Designing a minibinder for a MarR family transcriptional regulator

The target was a MarR family transcriptional regulator from Bacillaceae.

Target sequence: MRGFKRSVIKEELVRLTGDYKSAIVLNQIIYWSEYNRDFDKFITAEKKWNEDSDMELTQGWFFKTAKELAEDTLINTDPSSIRRYVKKLVDAGWVEERNNPKMKWDHTKQYRVNLVKIQKDLTQMGLYLEGYNNKTDIPIQ

Starting binder: DEDEDESEYDARQFLQHLKNLARQFASQIIARFAEDGDDDEEAMERAFRRFLRLLLRYARRHLRRQ

Predicted structure:
């Protein structure tokens, strides 16, 4: 692939989170979490036609390291800065965080978006999350 | 040109999604066979091949939506 990376700043997420860097991080977490949920829908359809499929659903959980988050968001500062943005999002209830439940020795964090909380908080501000409320497929950002 | 730039952005994001899925499910498959004490490498290889086929079908579905 040629060309430069981009980060998307969404106005509704800036207003929700209070700063543009938190908004960029949250938007990327929404993207990865919702893409995993879309894959879950695909797996569910496959299980319906394949009785011996036992593949577990992601349930929206995905892996990312702080370094990967910094690189993907173009907030290419040290990883401790990214962890502060993620902690803000977790404390607000917009993002869930956990350790790997399958491999207890694996310390790579998993994250999942809480779209219900995000949509509720946006609605209380007279806003909405564009591109997610009316779609059952992966949104185009 | 704006539509082209958004399409390349979406393609990069989707490729990152596929990589993340591959990493996540490879971890699950390895943990399943290690946790069960199952030493059947053939079964693990079959699980990997089945996942890769699912992932390719999923990727093709995404391309049709574009």
């Amino acid at each position: 692939m040629r060309g430069f990376k981009r980060s998307v700043i969404k106005e509704e997420l800036v207003r929700l989170t209070g700063d543009y860097k938190s908004a960029i991080v949250l938007n990327q977490i929404i993207y990865w979490s919702e893409y995993n949920r879309d894959f879950d829908k695909f797996i569910t359809a496959e299980k319906k036609w394949n009785e011996d499929s036992d593949m577990e659903l992601t349930q929206g959980w995905f892996f990312k390291t702080a370094k990967e988050l910094a690189e993907d968001t173009l907030i290419n500062t040290d990883p401790s800065s990214i962890r502060r943005y993620v902690k803000k999002l977790v404390d607000a209830g917009w993002v869930e965080e956990r350790n790997n439940p399958k491999m207890k020795w694996d310390h790579t964090k998993q994250y999942r978006v809480n779209l219900v909380k995000i949509q509720k908080d946006l609605t209380q501000m007279g806003l909405y999350l564009e591109g997610y409320n009316n779609k059952t497929d992966i949104p185009i950002q | 040109d704006e539509d082209e730039d958004e399409s390349e952005y979406d393609a990069r994001q989707f490729l990152q999604h596929l990589k993340n899925l591959a990493r996540q499910f490879a971890s699950q498959i390895i943990a399943r066979f290690a946790e069960d004490g199952d030493d059947d490498e053939e079964a693990m290889e079959r699980a990997f091949r089945r996942f890769l086929r699912l992932l390719l079908r999923y990727a093709r579905r995404h391309l049709r939506r574009q």

Every structure and binding outcome here came from computational prediction, and none was measured in an experiment.

1. Binding with I30→T + Y58→D was predicted to worsen, so the starting design remained the reference. On the binder's first helix, T30 still rested against target M103. On the second, Y58 had lain against target F39 and F42 while hydrogen-bonding to target D38. Aspartate kept some contact with both rings but hydrogen-bonded to target Y35 instead. A small acid seemed a poor substitute beside two phenylalanines and another acid, although T30 could have shared the blame.

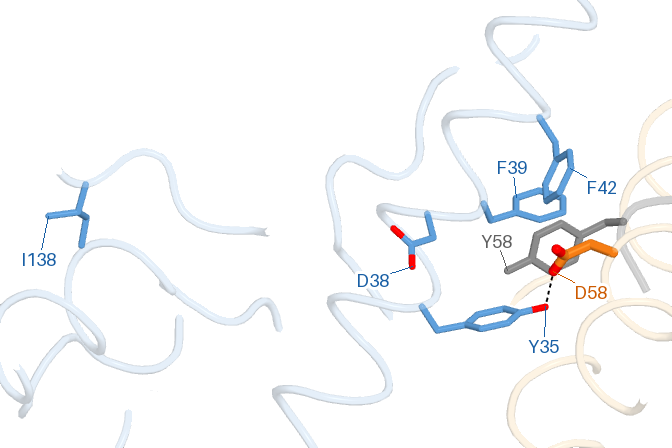
Binder Y58→D near target Y35, D38, F39 and F42, with the old side chain gray, the new one orange and target residues blue. Each close-up shows one of several predicted models, with close polar atoms joined by dashes; only those that persist from model to model count as bonds in the text.

2. Next came Q16→E + R50→K, and predicted binding held, leaving the reference unchanged. Q16, on the first helix, had only grazed target W32, K64 and D72, and glutamate found no lasting partner. On the second helix, lysine traded the arginine's salt bridge to target D54 for one to target D52. That acidic loop appeared able to accommodate either positive side chain.

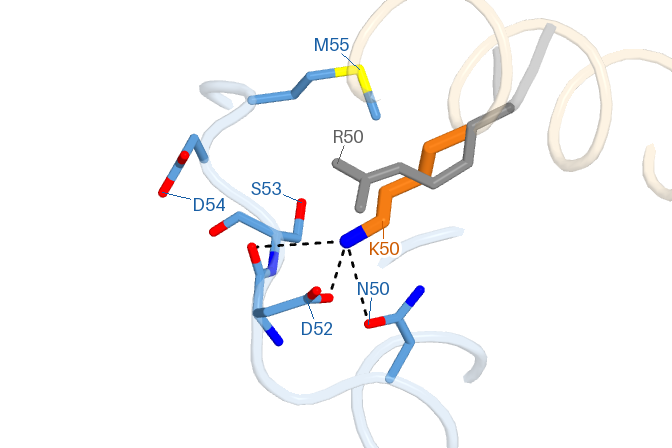
Binder R50→K beside target D52, S53, D54 and M55.

3. The binder with Q16→Y was a weaker predicted hit than the reference and was set aside. Locally the tyrosine looked useful, leaning on target W32 and D72 and hydrogen-bonding to the latter. But binder H17 lost its hydrogen bond to the backbone of target Y35, and binder Q24 lost those to target N36 and the W61 backbone. The larger ring probably made its contacts at the expense of the helix's fit further along.

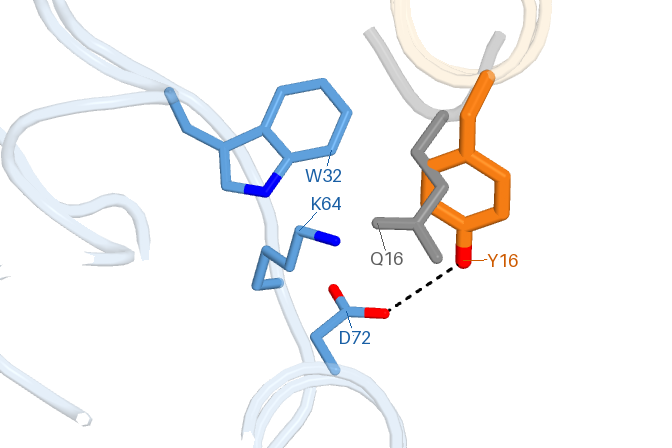
Binder Q16→Y among target W32, K64 and D72.

4. Given H17→E + R65→N, the binder was expected to bind about as well as before, and the reference stayed. H17 had nestled against target Y35 and N36, hydrogen-bonding to both. Glutamate instead lay against target W32 and Y35 and hydrogen-bonded to W32, while the backbone at binder F14 and L18 picked up bonds to target Y35. These may have offset the losses, which included the salt bridge from R65, in the binder's tail, to target D38.

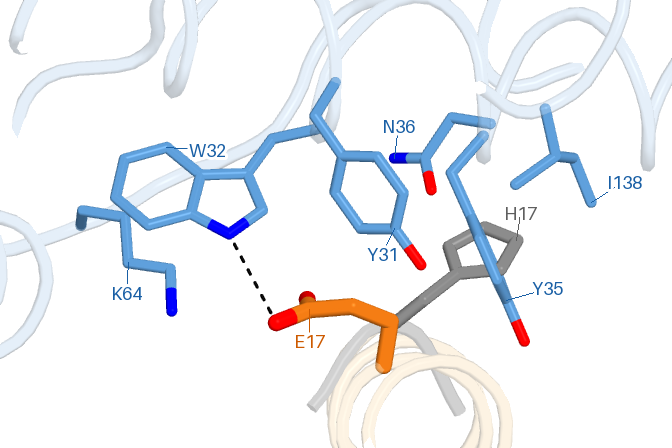
Binder H17→E near target Y31, W32, Y35 and N36.

5. With A31→G + R57→Y, modelled binding worsened, and neither swap was kept. The methyl of A31, on the first helix, had sat against target K102 and M103, which glycine scarcely reached. Glycine also tends to loosen a helix. On the second helix, tyrosine lay against target F42 but gave up the arginine's salt bridge to target E46. Either change could have accounted for the decline.

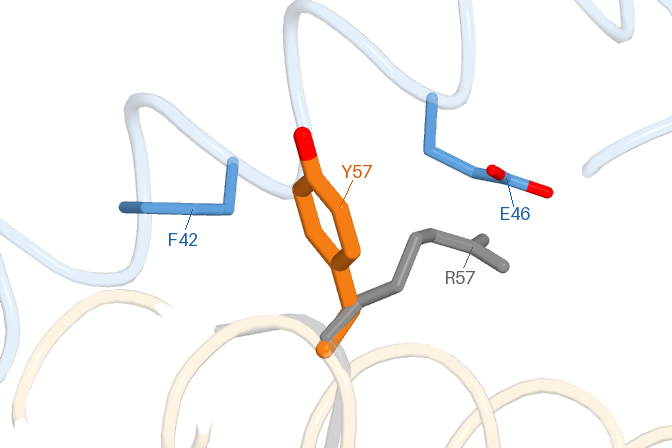
Binder R57→Y beside target F42 and E46.

6. The next swap was S27→D, and predicted binding improved, making this candidate the reference. Serine, on the first helix, had hardly reached target N100 and M103. Aspartate hydrogen-bonded to N100 and settled against M103, and its neighbor, binder Q28, gained a hydrogen bond to the backbone of target E56. Some contacts elsewhere lapsed, and the new carboxylate sat near the like charge of target D106. Better anchoring on this target loop evidently outweighed those costs.

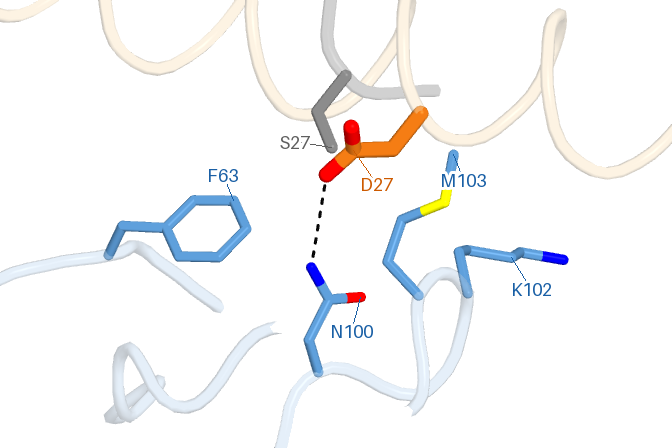
Binder S27→D near target F63, N100, K102 and M103.

7. The candidate carrying R32→N + R57→K came out as a weaker predicted binder and was dropped. Lysine preserved the salt bridge to target E46 and also lay along target F42. Asparagine, shorter and uncharged, lost the bridge that R32 had made from the first helix to target D54. That made position 32 the likelier culprit, though the swaps were not separated and binder H17 also lost some of its hold on target Y35 and N36.

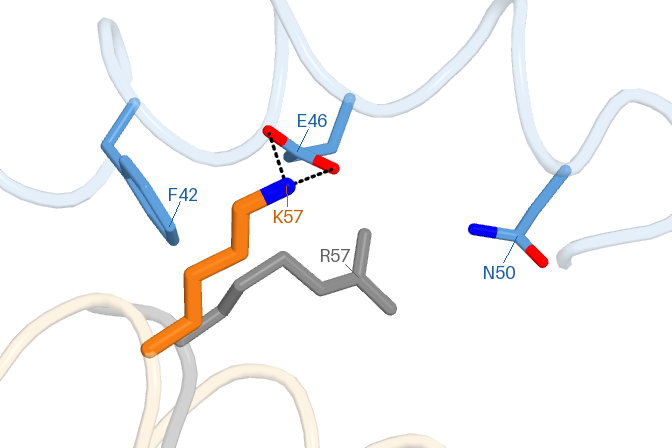
Binder R57→K near target F42, E46 and N50.

8. Given E4→K + R12→Y, the binder was predicted to bind much as the reference did, so neither swap was adopted. Position 4, early in the first helix, had no persistent target contact with either charge. R12 had hydrogen-bonded to the backbone of target G3, whereas tyrosine rested on target K5. The target's N-terminal loop seemed to accept one modest contact in place of another.

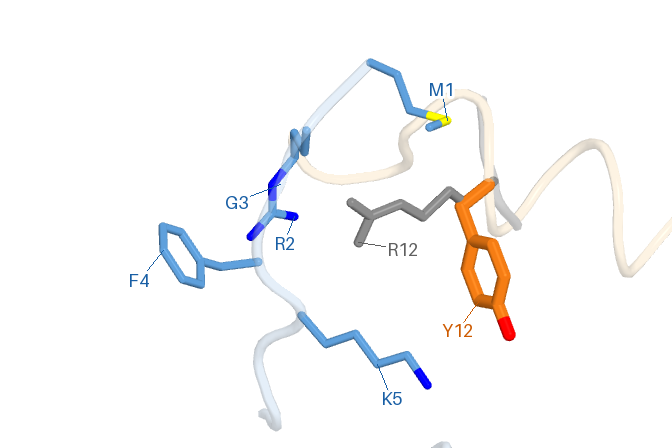
Binder R12→Y alongside target residues M1 through K5.

9. Binding with E8→I + R23→E was computed to worsen, and the reference stood. Isoleucine exchanged a hydrogen bond to the backbone of target G3 for contact with target M1. The more suspicious change lay midway along the first helix, where R23 had rested on target F63, formed a salt bridge with target D106 and hydrogen-bonded to target T108. Glutamate kept only the contact with F63. Reversing the charge probably hurt in a region where binder D27 already sat close to target D106.

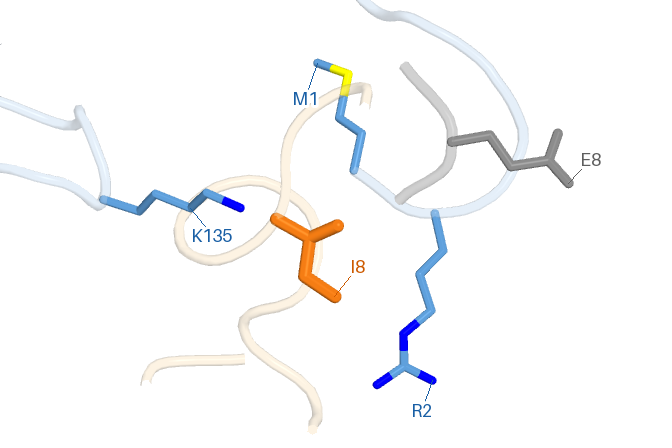
Binder E8→I near target M1, R2 and K135, with the old binder laid onto the new pose.

10. The swaps A31→L + R61→L followed, and predicted binding fell sharply, so both were discarded. L31 touched target M103 as well as K102, the alanine's partner. Late in the second helix, L61 stayed against target F42 but could not replace the arginine's salt bridge to target D38. Binder Q13 and Q16 also came off target W32, and binder N20 lost its hydrogen bond to the backbone of target F63. Extra bulk at 31, the missing charge at 61, or both may have unseated the binder.

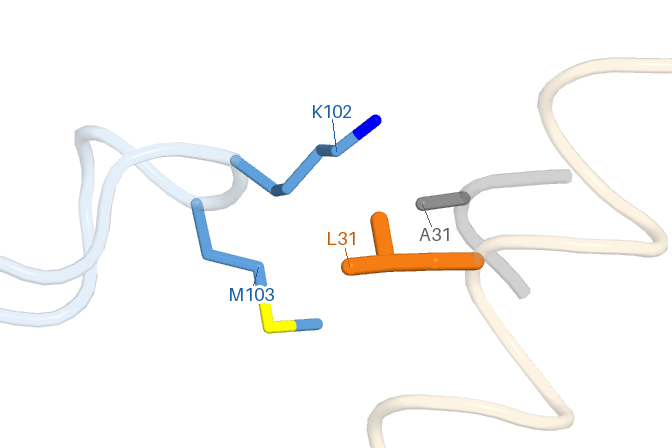
Binder A31→L beside target K102 and M103.

11. The binder with E8→A + Q16→E was a stronger predicted hit and became the reference, with D27 retained. Alanine gave up the hydrogen bond to the backbone of target G3 and tucked against target R2. E16 stayed against target W32 but lost the glutamine's hydrogen bond to target K64, while binder Q28 gained contact with target M55. These contacts did not readily explain the gain. Alanine's preference for helices may have helped, but Q16→E had previously been tried only with another swap and on an earlier reference, so neither could be credited alone.

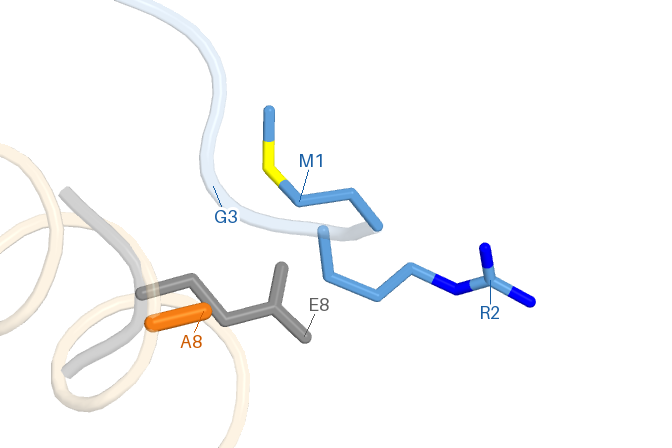
Binder E8→A near target M1, R2 and G3.

12. Given D3→S + F51→L, the binder was expected to bind far worse, and the candidate was rejected. Neither D3 nor S3 engaged the target. F51, on the second helix, had no consistent target contact in this reference, whereas leucine reached target M55. Binder L54 and L55 gained contacts too, but binder Q13 left target W32 and binder Q28 left target M55. One possible reading was that the phenylalanine had helped set the spacing of the binder's two helices.

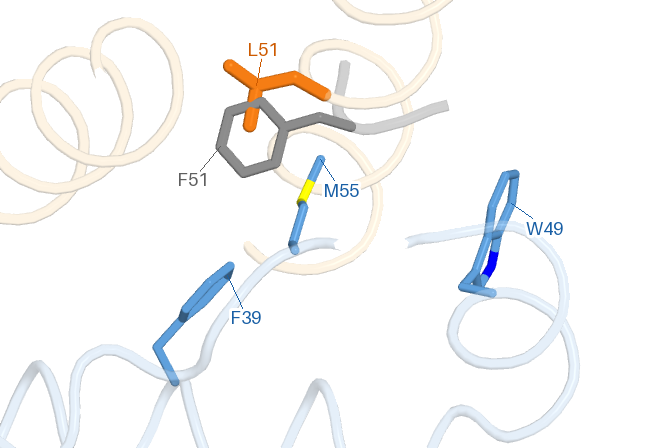
Binder F51→L near target F39, W49 and M55.

13. With H62→F, predicted binding worsened, and the histidine was kept. Both rings, toward the end of the second helix, only brushed target Y35, so the added hydrophobicity bought no firm contact there. Binder F25 gained contact with target I43, while binder Q28 lost its contact with target M55. These small shifts offered no clear explanation.

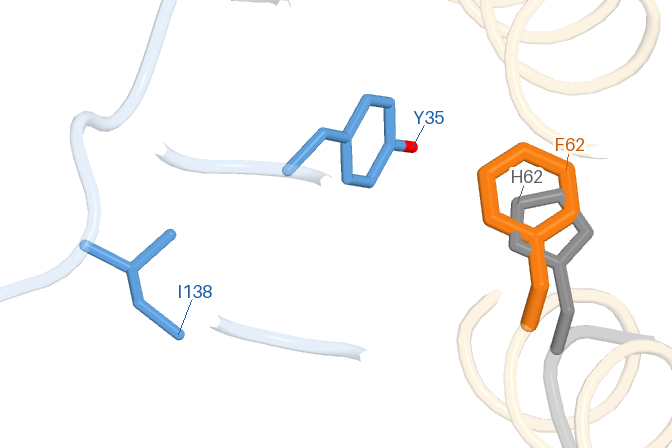
Binder H62→F near target Y35 and I138.

14. Then came F33→A + L54→V: modelled binding declined, and the reference was retained. Position 33, on the first helix, had no steady partner on the target before or after, though removing its ring could have affected the binder's own packing. L54 had reached from the second helix to target F42, I43 and E46, whereas valine merely skimmed F42 and I43. Valine is both shorter than leucine and less comfortable in a helix, and either property could have mattered.

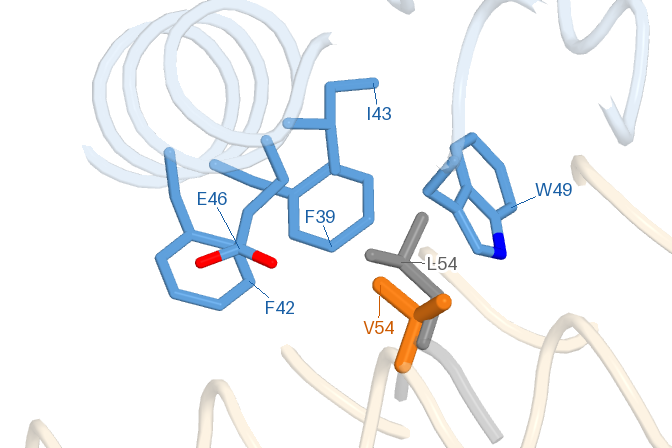
Binder L54→V near target F39, F42, I43, E46 and W49.

15. The candidate with L54→V + A59→V was a weaker predicted binder than the reference and went no further. This time V54 touched target F39, F42, I43, E46 and M55, so a simple failure to reach could not explain both valine results. Position 59 stayed clear of the target. On the first helix, binder Q13, N20 and Q28 lost contact with target W32, F62 and M55, respectively. Two β-branched residues may have altered the second helix enough to compromise the seating of the first.

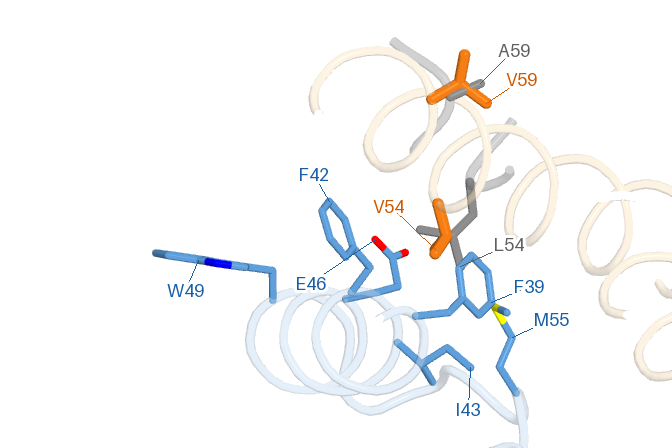
Binder L54→V + A59→V, with target F39, F42, I43, E46, W49 and M55.

16. Given S7→R + F51→L, the binder was predicted to bind worse, and neither swap was carried forward. Neither position held a stable target contact before or after. Yet binder H17 let go of target N36, and target W32 was now met by binder H17 and N20 instead of Q13. The effect appeared indirect, consistent with a change in how the helices were presented.

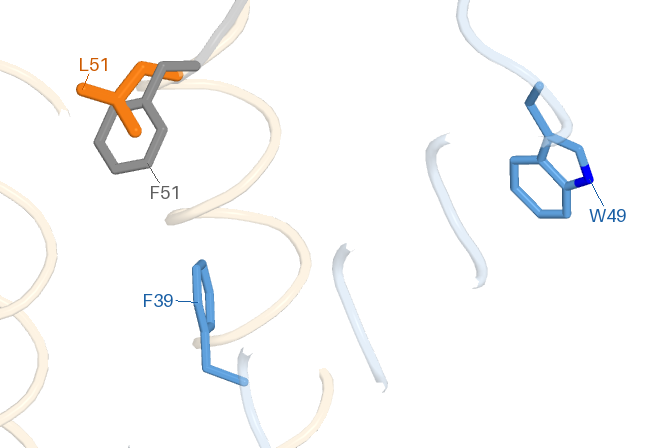
Binder F51→L near target F39 and W49.

17. Binding with R12→F + Y58→I was predicted to worsen greatly, leaving the reference in place. F12 leaned on target R2 in place of the hydrogen bond to the G3 backbone. I58 still met target F39 and F42 but had no hydroxyl to offer target D38, and binder H17 again lost target N36. Since an aromatic at 12 had been tolerated in candidate 8, position 58 was the stronger suspect. Both replacements of Y58 had removed the ring and the bond to target D38, though neither was tested alone.

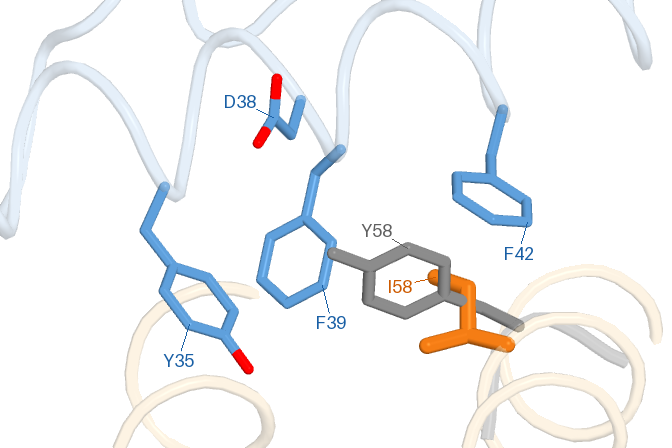
Binder Y58→I near target Y35, D38, F39 and F42.

18. The swap here was F51→L on its own, and predicted binding dropped steeply, so the reference was kept. Leucine only grazed target M55, while binder Q13, N20 and Q24 lost contact with target W32, F62 and T58, respectively, despite a few new contacts elsewhere. This swap was therefore enough to do the damage, and probably contributed in candidates 12 and 16. With no steady target contact of its own to lose, F51 most plausibly supported the binder's shape.

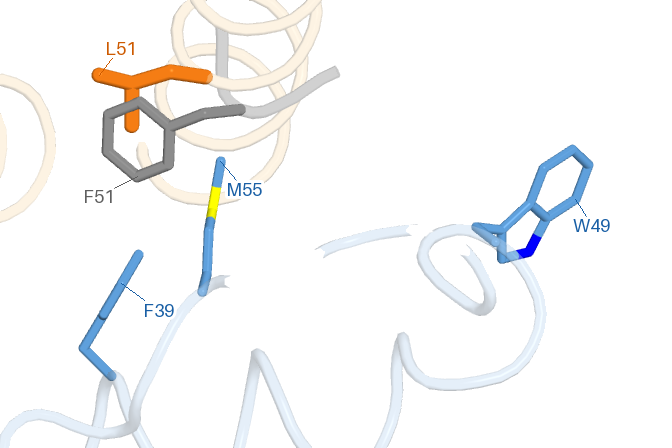
Binder F51→L alone, near target F39, W49 and M55.

The best design was candidate 11, which carried E8→A + Q16→E + S27→D. Its predicted binding was far better than that of the starting design, and its interface was modelled with confidence.

Final binder: DEDEDESAYDARQFLEHLKNLARQFADQIIARFAEDGDDDEEAMERAFRRFLRLLLRYARRHLRRQ

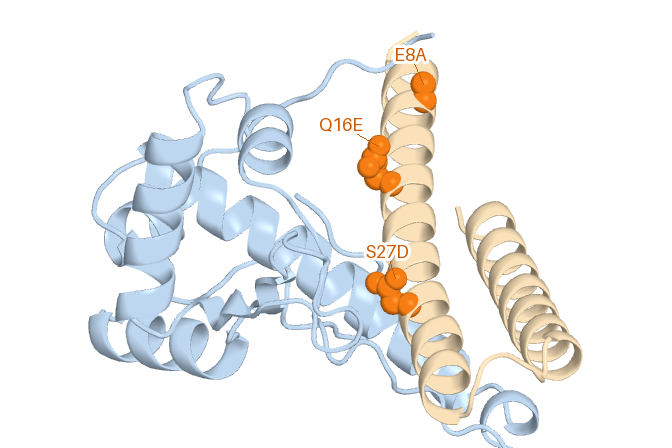
The whole final complex, with the target pale blue, the binder pale orange and the side chains that differ from the start shown as orange spheres.

The predictions favored a first helix that laid polar side chains along the target's aromatic surface: binder Q13 and E16 at target W32, H17 at Y35 and N36, and N20 and Q24 at F63 and the nearby backbone. Binder F14, L21 and F25 added hydrophobic contact with target Y35, F39 and M55. At the target loop around N100 to T108, the preferred arrangement was a short hydrogen-bond acceptor at binder 27, the only swap to improve predicted binding by itself, with arginine at 23 and alanine at 31. On the second helix, the models favored leucine at 54 and tyrosine at 58 against the target's F39, F42 and I43 patch. Positive side chains at binder 32, 57 and 61 complemented target D54, E46 and D38.

The predictions argued against removing those charges, reversing the one at 23, putting tyrosine at 16 or phenylalanine at 62, and trimming L54 or Y58, although much of this evidence came from paired swaps. Positions 4, 12, 17, 50 and 65 tolerated the changes in the neutral candidates. The models strongly preferred phenylalanine to leucine at 51 even without a steady target contact, and new local contacts often failed to help when the rest of the binder shifted.